Designing an antibody Fv against a stress responsive A/B barrel protein

The target is the Stress responsive A/B Barrel Domain protein from Pacificibacter: MIIHSVYCAIRAETEQKKIDAVFAKLEKLVTVCDGLLSFQTGPNIDLEHKSQKFTHGFVMKFDSQSALEAYAVHPDHIAAGGDLVAICEGGGDGIMVFDLAV

The starting Fv, numbered sequentially along each of its heavy and light chains, is: VH: QVQLQQPGAELVKPGASVRLSCKASGYISTFSINYWVRQRPGQGLQSIGGIIILNDETNFNERFKTKATLTVDKSSSIAYLQLNSLTSEDSAVYYCTRRPVFFFSPDDDYWGQGTLVTVSA VL: DIQMTQTTSSLSASLGDRVTISCRASQDVGFQLNWYQQKPDGTVKLLIYYIPFLASGVSSRFSGSGSGTDYSLTIKNLEQEDIATYFCQQLQVIPTTFGGGTKLEIK

Folding the sequences together gives this model.
């Protein structure tokens, strides 16, 4: 199983509606990508004050590395990923990814 | 520094087909899409379409759907553009470009030098 | 396909000038807009990506701005090396599309 964790430094001026729309697009991928098992997101409560600029994020679970690879090139993921990059501080530099094999 | 390598020129006759190649000089991830761009003499850049290296999935600008075919040889990492039923309207420079399918970065936006296609009787 | 319009096809300016090149999209492209420089020899270089981010190694004399459907590239303190054609490209919707280009000449 692969745990795909993505953390984002969202541009300060970004409207909440736009953030919600991007995350809704990402969540919808659960219904179209085979082997994508779940999508989870929520407020960053950051009890230890260690998140730095990464104010937002989500976690996806994949049943296999092959499922993650198929997701990576899926047209709907490419579109949603572009939308995410566009609202991030520094574009792609505002995105941190961990892919943990468990 | 990785570069996309294209033949300099191709001379072809009207009605023929031509296949243009695009080879990376080093490693570029298979999680990338190879785009083709046309530029007619004195004109702007026109997107033709793209192909995802990993799975051969293609997309096309509408005007090129019947004109162009995109393929990739994964073993050699060479992308190909085939142009069919050539006319003088197809005389242009054809660029290949490559970028990641996600996490766009300017350092990963590669462009070839272009291939000059001349369609002449 | 999203249509990208650069209404100014050519522009003449003097060394040291500040110029602004406009680009309009047929729909909101959500900051997913790049600017490219094409030199007279045909080489293409990324200048600005995903407005307003400056590409690596590009002079801070270049800047991008805009939102929604209206975007611009600004070049300040024009230099001889800035003689080129400038293209916008939207990346929000596949297939991606380019503007018609704006040729910059130095008087």
């Amino acid at each position: 199983m692969i745990i795909h964790s993505v953390y984002c430094a969202i541009r300060a001026e970004t409207e909440q509606k736009k953030i919600d729309a991007v995350f809704a697009k990402l969540e919808k991928l659960v219904t179209v990508c085979d082997g994508l098992l779940s999508f989870q997101t929520g407020p960053n409560i950051d009890l230890e004050h260690k998140s730095q600029k990464f104010t937002h994020g989500f976690v996806m679970k994949f049943d296999s590395q092959s499922a993650l690879e198929a997701y990576a090139v899926h047209p709907d993921h490419i579109a949603a990923g572009g939308d995410l990059v566009a609202i991030c501080e520094g574009g792609g530099d505002g995105i941190m990814v961990f892919d943990l094999a468990v | 520094q990785v570069q996309l390598q294209q033949p300099g020129a191709e001379l072809v006759k009207p009605g023929a087909s031509v296949r243009l190649s695009c080879k990376a000089s080093g490693y570029i991830s298979t999680f990338s899409i190879n785009y083709w761009v046309r530029q007619r003499p004195g004109q702007g850049l026109q997107s033709i379409g793209g192909i995802i290296i990993l799975n051969d999935e293609t997309n096309f600008n509408e005007r090129f759907k019947t004109k162009a075919t995109l393929t990739v040889d994964k073993s050699s990492s060479i992308a190909y553009l085939q142009l069919n039923s050539l006319t003088s309207e197809d005389s242009a420079v054809y660029y290949c470009t490559r970028r990641p399918v996600f996490f766009f970065s300017p350092d990963d936006d590669y462009w070839g030098q272009g291939t000059l296609v001349t369609v002449s009787a | 396909d999203i249509q990208m319009t650069q209404t100014t096809s050519s522009l003449s300016a003097s060394l040291g000038d500040r110029v602004t090149i406009s680009c309009r999209a047929s729909q909101d492209v959500g900051f997913q807009l790049n600017w490219y420089q094409q030199k007279p020899d045909g080489t293409v270089k990324l200048l600005i990506y995903y407005i307003p981010f400056l590409a690596s190694g590009v002079s801070s004399r270049f800047s991008g701005s805009g939102s929604g459907t209206d975007y611009s590239l600004t070049i300040k303190n024009l230099e001889q090396e800035d003689i080129a054609t400038y293209f916008c490209q939207q990346l929000q919707v596949i297939p991606t599309t380019f503007g018609g280009g704006t040729k910059l000449e130095i008087k």

All structures and outcomes here are computed predictions, with no binding experiment behind them.

Step 1. Heavy glutamate 57 goes to lysine and heavy phenylalanine 102 to histidine. Glu57 has no stable contact, while Phe102 rests against target Ala72 and His77. The variant is predicted to perform worse than the starting design, which remains the incumbent, or best design so far. No reliable complex emerges. A more polar ring may suit target Ala72 poorly, but the charge reversal could also be responsible.

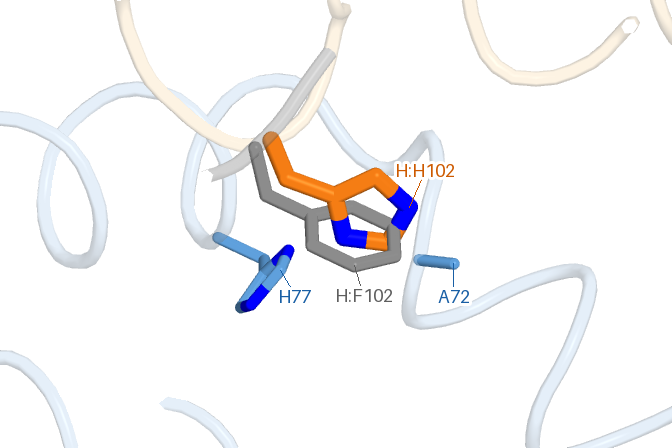
Heavy phenylalanine 102 to histidine near target Ala72 and His77, with the old side chain gray, the new one orange and target residues blue. The close-ups each come from a single predicted structure, whose polar contacts are dashed; some don't hold up in repeat predictions, and the text doesn't count them.

Step 2. Heavy phenylalanine 31 goes to isoleucine and heavy isoleucine 52 to tyrosine. Phe31 covers target Glu69, Ala72 and Val73, and Ile52 also meets Val73. The mutations severely compromise predicted affinity. The Fv cannot be placed with confidence, perhaps because reshaping two neighbors spoils their shared fit against one target helix.

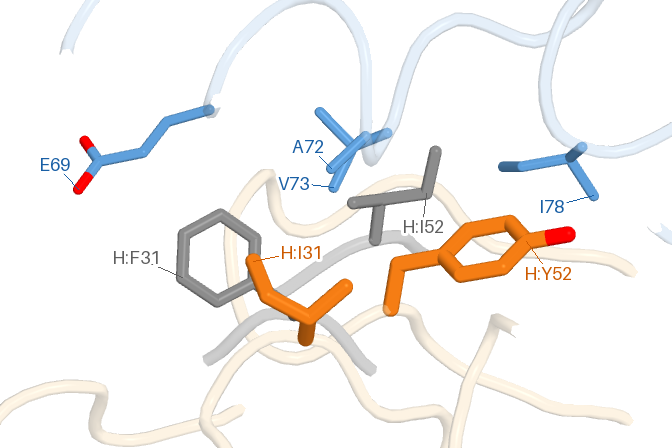
Heavy phenylalanine 31 to isoleucine and isoleucine 52 to tyrosine, with target Glu69, Ala72 and Val73.

Step 3. Heavy phenylalanine 103 goes to proline, light glutamine 32 to arginine and light isoleucine 51 to alanine. Phe103 touches target Ile95 and Val97, Gln32 meets target Gly82 and hydrogen bonds to Asp83, and Ile51 makes a backbone hydrogen bond to target Arg11. The effect on predicted binding is essentially nothing, so the incumbent stays. Pro103 lies against target His77, Ile78 and Gly81, while heavy Phe104 takes over at Ile95. Arg32 forms a salt bridge with target Asp83, and Ala51 lets go of Arg11. Gains and losses may cancel.

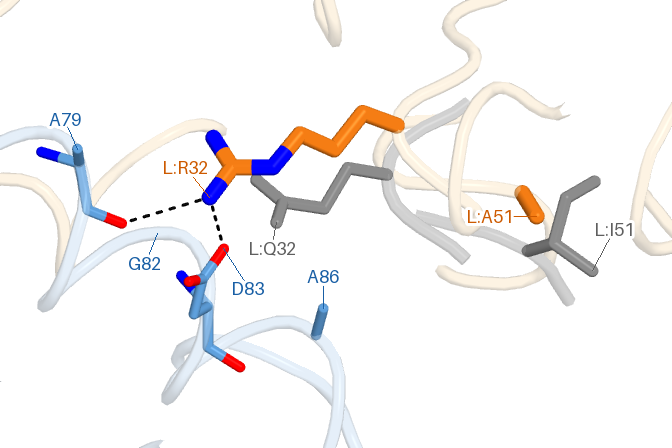
Light glutamine 32 to arginine and isoleucine 51 to alanine, with target Ala79, Gly82 and Asp83.

Step 4. Heavy isoleucine 52 goes to leucine, heavy leucine 54 to methionine and light proline 52 to tyrosine. Both heavy residues touch target Val73, Leu54 also reaches target Glu69, and the proline grazes target Arg11. With these mutations in the binder, predicted affinity falls sharply. The modelled placement is too uncertain to show contacts. Both heavy replacements remain hydrophobic, so exact shape may matter, although losing the rigid proline could also disturb its loop.

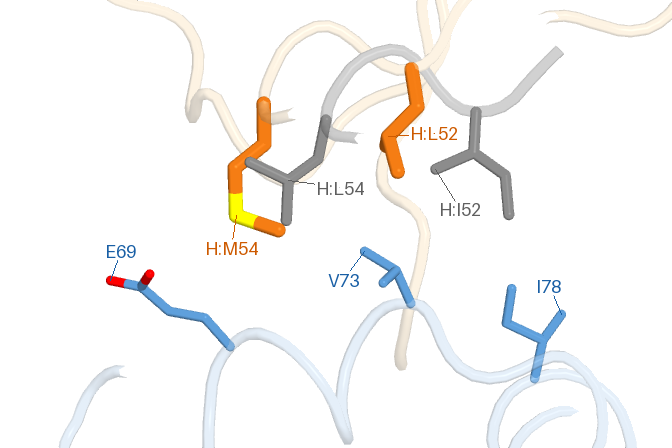
Heavy leucine 54 to methionine and isoleucine 52 to leucine, with target Glu69, Val73 and Ile78.

Step 5. Heavy phenylalanine 31 goes to histidine, light glutamine 32 to valine and light phenylalanine 53 to threonine. On the target, Phe31 covers Glu69, Ala72 and Val73, Gln32 engages Gly82 and Asp83, and Phe53 lies over Arg11, Gly90 and Gly91. The variant is predicted to perform far worse than the incumbent. It has no dependable binding geometry, plausibly because three separate patches are disturbed together.

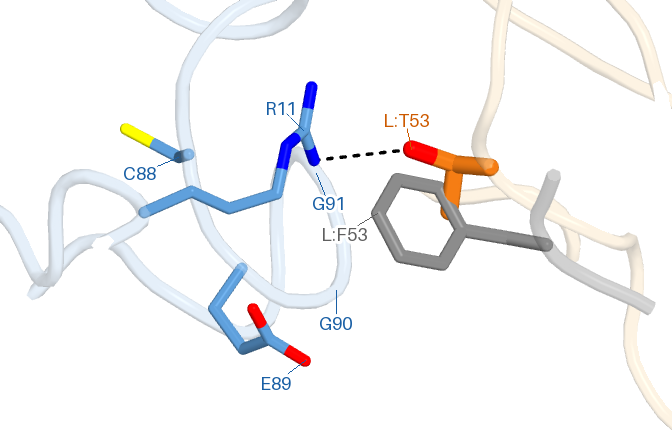
Light phenylalanine 53 to threonine, with target Arg11, Gly90 and Gly91.

Step 6. Heavy phenylalanine 31 goes to methionine, light tyrosine 50 to phenylalanine and light isoleucine 51 to serine. On the target, Phe31 covers the Ala72 patch, Tyr50 spans Gly82, Val85 and Ala86, and Ile51 bonds to Arg11. The mutations spare predicted affinity, but are not kept. Met31 still meets target Glu69 and Ala72, Phe50 retains the tyrosine's partners, and Ser51 only brushes target Arg11. The tyrosine hydroxyl therefore seems dispensable, and flexible methionine appears able to replace the ring at heavy 31.

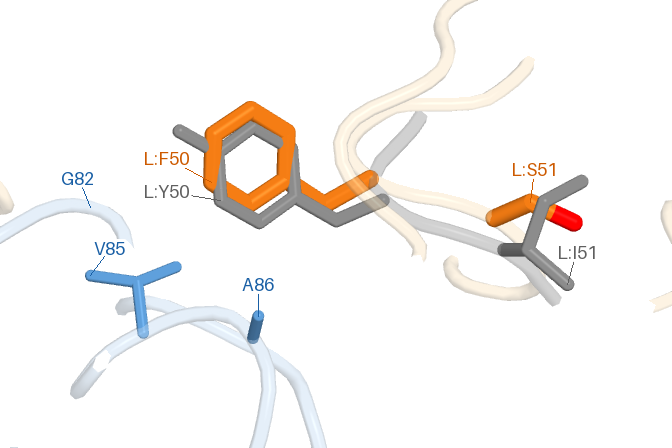
Light tyrosine 50 to phenylalanine and isoleucine 51 to serine, with target Gly82, Val85 and Ala86.

Step 7. Heavy leucine 54 and light phenylalanine 31 both go to isoleucine. The leucine touches target Glu69 and Val73, and the phenylalanine skims target Lys18 and Ala86. Relative to the incumbent, this reduces predicted binding. No trustworthy complex is available to explain why. Isoleucine branches close to the backbone, which might be awkward in either loop.

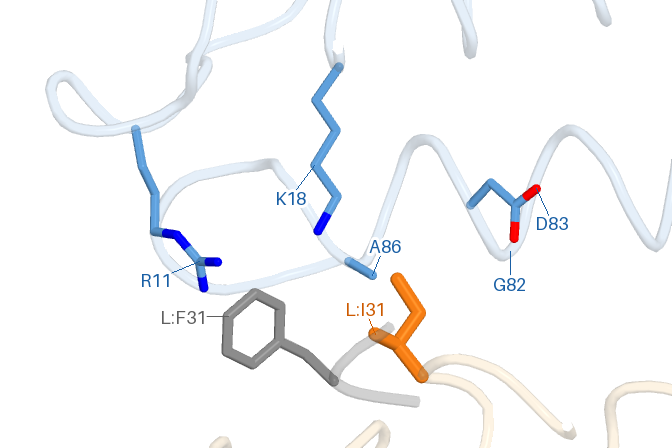
Light phenylalanine 31 to isoleucine, with target Lys18, Asp83 and Ala86.

Step 8. Heavy phenylalanine 31 goes to asparagine and heavy phenylalanine 104 to leucine. Phe31 sits on target Glu69, Ala72 and Val73, whereas Phe104 hardly reaches target Gly92. With this pair in place, predicted affinity drops steeply. The Fv's position is unresolved. Small, polar asparagine probably covers the alanine and valine poorly, though the leucine may contribute to the loss.

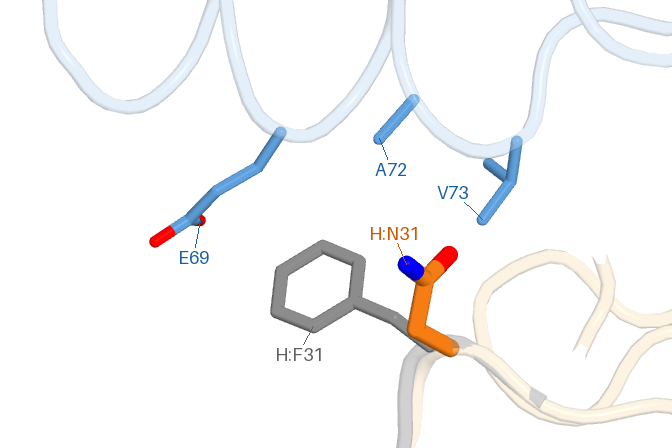
Heavy phenylalanine 31 to asparagine, with target Glu69, Ala72 and Val73.

Step 9. In the heavy chain, asparagine 34 goes to methionine, phenylalanine 103 to proline and proline 106 to phenylalanine. Only Phe103 has lasting contacts, with target Ile95 and Val97. The variant is predicted to perform better and becomes the incumbent. Pro103 settles on target Gly81, Gly82 and Val85, and heavy Phe104 gains target Leu84, Val85 and Cys88, though some packing elsewhere is lost. Met34 and Phe106 make no consistent contact. Moving the proline probably reshapes this loop, CDR-H3, but Pro103 brings no net gain in step 3, so the accompanying mutations seem to matter.

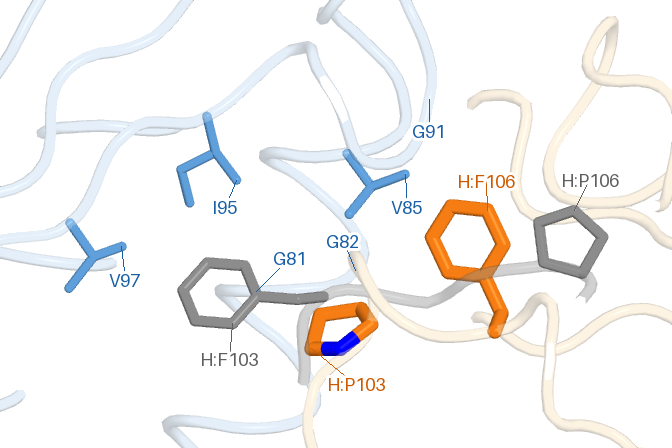
Heavy phenylalanine 103 to proline and proline 106 to phenylalanine, with target Gly81, Gly82, Val85 and Ile95.

Step 10. Heavy phenylalanine 102 goes to proline, light phenylalanine 31 to aspartate and light glutamine 32 to lysine. Their target partners are, respectively, Ala72, Ala86, and Gly82 with Asp83. The mutations compromise predicted affinity. Asp31 and Lys32 form salt bridges with target Lys18 and Asp83, but Pro102 shifts to target Ile78 and Gly81, and heavy Phe104 loses target Leu84, Val85 and Cys88. Surface charge pairs may not repay that lost hydrophobic packing.

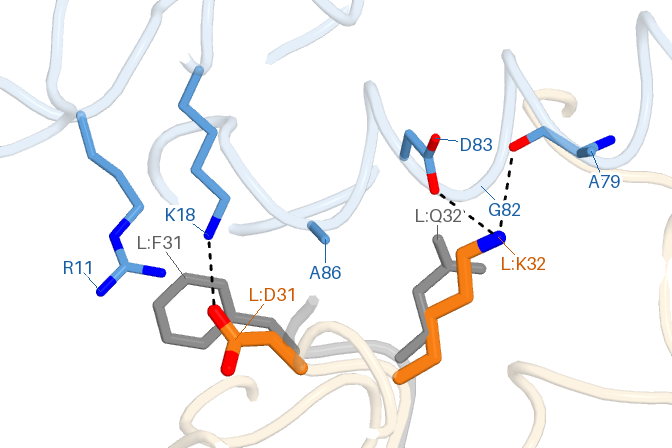
Light glutamine 32 to lysine and phenylalanine 31 to aspartate, with target Lys18, Asp83 and Ala86.

Step 11. Light glycine 30 goes to asparagine and light glutamine 92 to leucine. Gly30 just reaches target Ala86, and Gln92 has no regular partner. With these mutations in the binder, predicted affinity rises, and both are carried forward. Asn30 hydrogen bonds to target Lys18, while Leu92 grazes target Asp83. A polar side chain where there was none may account for the gain, but its effect cannot be separated from the leucine's.

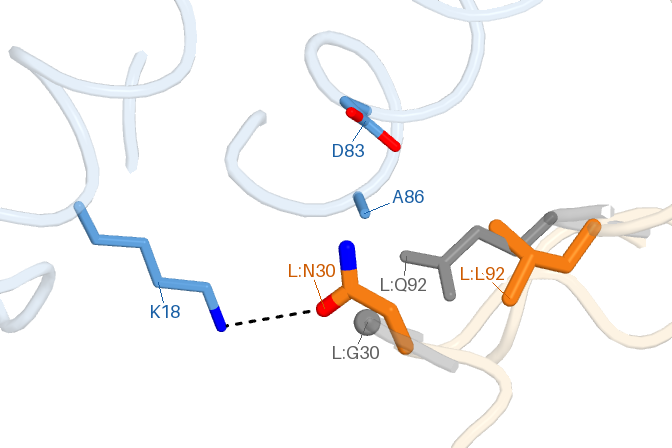
Light glycine 30 to asparagine and glutamine 92 to leucine, with target Lys18, Asp83 and Ala86.

Step 12. Heavy phenylalanine 104 goes to serine, light glutamine 32 to arginine and light proline 52 to isoleucine. Phe104 contacts target Leu84, Val85, Cys88, Gly94 and Ile95, Gln32 engages target Gly82 and Asp83, and Pro52 has no firm contact. The variant is predicted to outperform the incumbent and replaces it. Arg32 forms a salt bridge with target Asp83 and hydrogen bonds to the backbone of Ala79, while light Asn30 switches from target Lys18 to Asp83. Ser104 keeps only target Ile95, heavy Pro103 gains target Ile78, and light Ile52 brushes target Arg11. The polar network may outweigh both the lost packing and a new, potentially repulsive approach of heavy Asp107 to target Asp93.

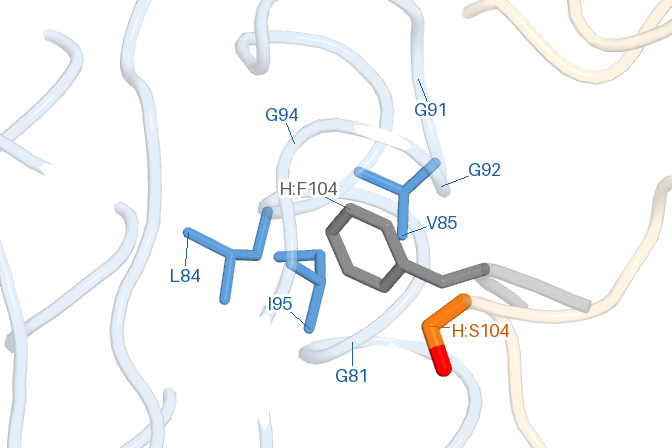
Heavy phenylalanine 104 to serine, with target Leu84, Val85, Gly94 and Ile95.

Step 13. Heavy isoleucine 28 goes to threonine, light asparagine 30 to aspartate and light isoleucine 51 to alanine. Only Asn30 now engages the target, through its hydrogen bond to Asp83. The effect on predicted binding is to reduce it. Asp30 gains a salt bridge with target Lys18 but also sits close to Asp83, while Thr28 and Ala51 stay unengaged. Repulsion between the two carboxylates is a likely cost.

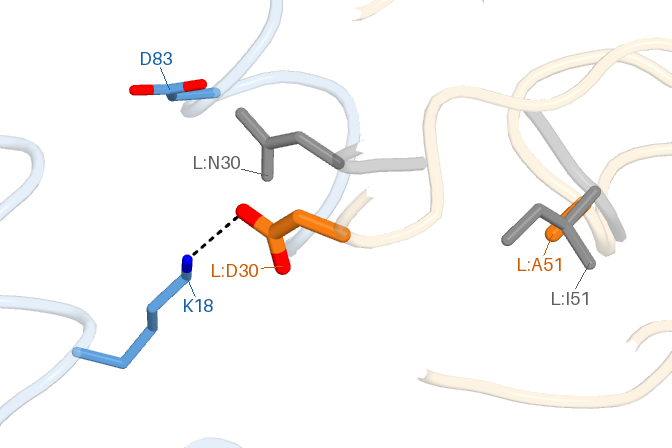
Light asparagine 30 to aspartate and isoleucine 51 to alanine, with target Lys18 and Asp83.

Step 14. Heavy phenylalanine 102 goes to leucine and light alanine 55 to valine. Phe102 rests on target Ala72, and Ala55 has no persistent contact. The mutations leave predicted affinity about level, and the incumbent stays. Leu102 only skims target Ala72, heavy Val101 gains target Ile78, and heavy Ser104 loses target Ile95. An aromatic ring at heavy 102 appears unnecessary here.

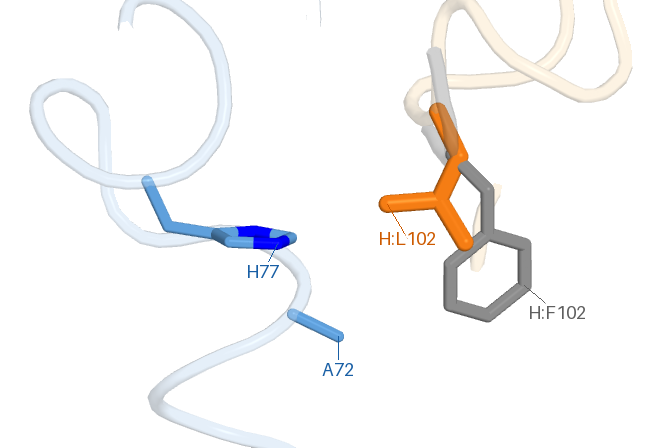
Heavy phenylalanine 102 to leucine, with target Ala72 and His77.

Step 15. Heavy phenylalanine 31 goes to tyrosine, heavy serine 104 to valine and light tyrosine 50 to glutamate. On the target, Phe31 meets Glu69 and Ala72, Ser104 meets Ile95, and Tyr50 covers Gly82, Val85 and Ala86. The combination greatly reduces predicted binding. Both heavy replacements keep their partners, with Tyr31 adding a hydrogen bond to target Glu69. Glu50 trades the ring's packing for a bond to the backbone of target Ala86, so a charge on this nonpolar patch is the leading suspect.

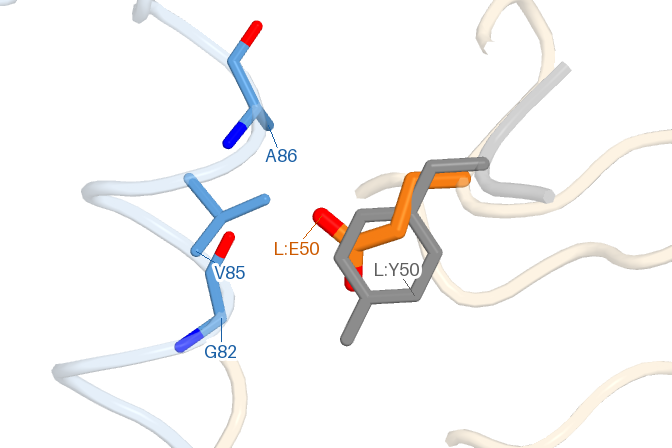
Light tyrosine 50 to glutamate, with target Gly82, Val85 and Ala86.

Step 16. Heavy asparagine 55 goes to phenylalanine and light tyrosine 50 to glutamine. Asn55 lightly touches target Val73, and Tyr50 lies across target Gly82, Val85 and Ala86. With both in the binder, predicted affinity falls steeply. Phe55 packs against target Ala70 and Val73, but Gln50 offers only a hydrogen bond to the backbone of target Gly82. Since glutamine is neutral, the missing ring seems to explain this step and step 15 better than charge does.

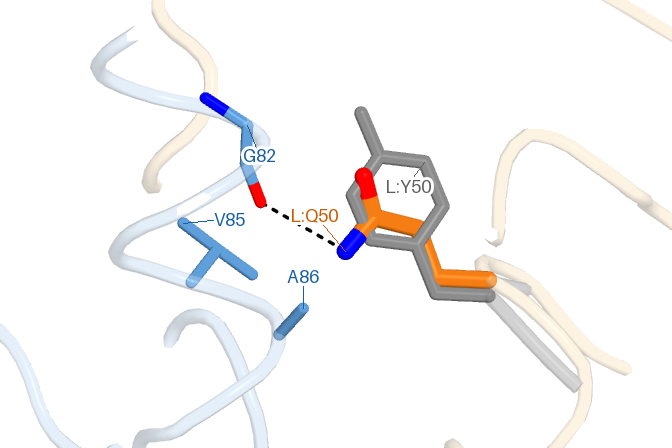
Light tyrosine 50 to glutamine, with target Gly82, Val85 and Ala86.

Step 17. Heavy serine 104 goes to isoleucine, light phenylalanine 31 to leucine and light arginine 32 to tryptophan. On the target, Ser104 touches Ile95, Phe31 touches Ala86, and Arg32 engages Ala79, Gly82 and Asp83. The variant is predicted to perform far worse than the incumbent. Ile104 adds target Val85 and Leu31 keeps target Ala86. Trp32 hydrogen bonds to target Asp83 but cannot form a salt bridge, and light Tyr49 loses its bond to the backbone of target Gly92. These polar losses probably outweigh the extra packing.

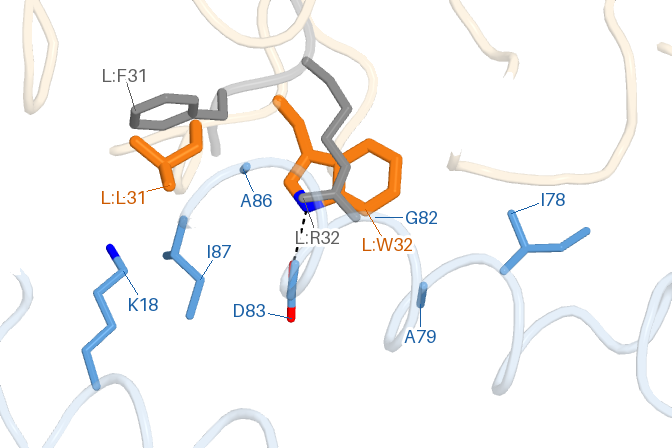
Light arginine 32 to tryptophan and phenylalanine 31 to leucine, with target Ala79, Gly82, Asp83 and Ala86.

Step 18. Heavy isoleucine 52 goes to leucine, heavy proline 103 to phenylalanine and light arginine 32 to alanine. On the target, Ile52 meets Val73, Pro103 meets Ile78, Gly81 and Gly82, and Arg32 holds Ala79, Gly82 and Asp83. The mutations badly compromise predicted affinity. Leu52 and Phe103 retain those partners, but Ala32 falls out of contact and heavy Leu54 slips off target Val73. Losing the arginine's network is a likely cause, although heavy Leu52 also accompanies the large loss in step 4.

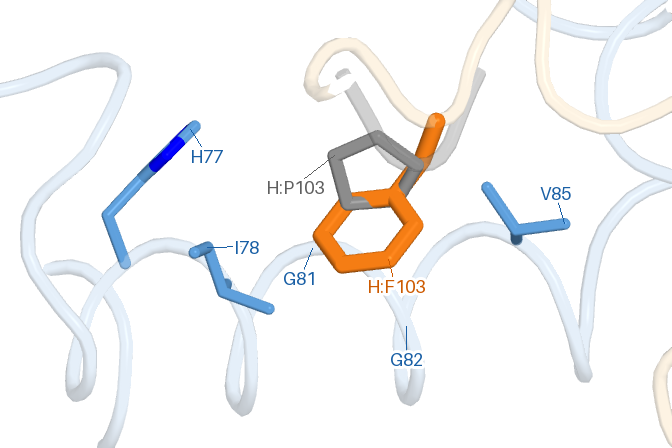
Heavy proline 103 to phenylalanine, with target Ile78, Gly81, Gly82 and Val85.

The best design is the incumbent from step 12, which carries all the mutations of steps 9, 11 and 12. Its interface is modelled with confidence, and it is predicted to bind far better than the start.

Its sequence is: VH: QVQLQQPGAELVKPGASVRLSCKASGYISTFSIMYWVRQRPGQGLQSIGGIIILNDETNFNERFKTKATLTVDKSSSIAYLQLNSLTSEDSAVYYCTRRPVFPSSFDDDYWGQGTLVTVSA VL: DIQMTQTTSSLSASLGDRVTISCRASQDVNFRLNWYQQKPDGTVKLLIYYIIFLASGVSSRFSGSGSGTDYSLTIKNLEQEDIATYFCQQLLVIPTTFGGGTKLEIK

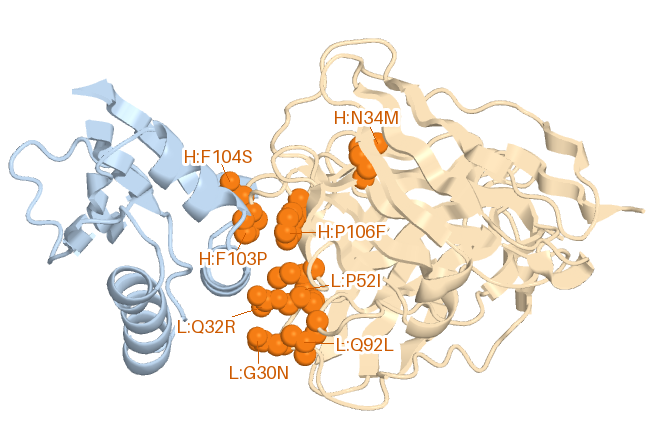
The whole final complex, with the target pale blue, the binder pale orange and side chains that differ from the start as orange spheres.

What the predictions favor is nonpolar coverage of the target's helices, joined to a polar network at target Asp83. Because every step combines mutations, the preferences at single positions are inferences. The clearest is for an aromatic ring, tyrosine or phenylalanine, at light 50 over target Gly82, Val85 and Ala86. Beside it, light Arg32 and neutral Asn30 suit target Asp83, while light Phe31 and Phe53 extend the coverage from target Ala86 toward Gly90 and Gly91.

In the heavy chain, the favored arrangement keeps Phe31, Ile52, Leu54, Val101 and Phe102 around target Glu69, Ala72 and Val73, with methionine apparently tolerated at 31 and leucine at 102. Compact Pro103 lies against target Gly81 and Gly82, and small Ser104 suffices at target Ile95. The predictions discourage glutamate or glutamine at light 50, an acid at light 30, removal of the charge at light 32, and reshaping of heavy 52 and 54. They also caution against adding a salt bridge or hydrogen bond at the expense of established packing without checking the net effect.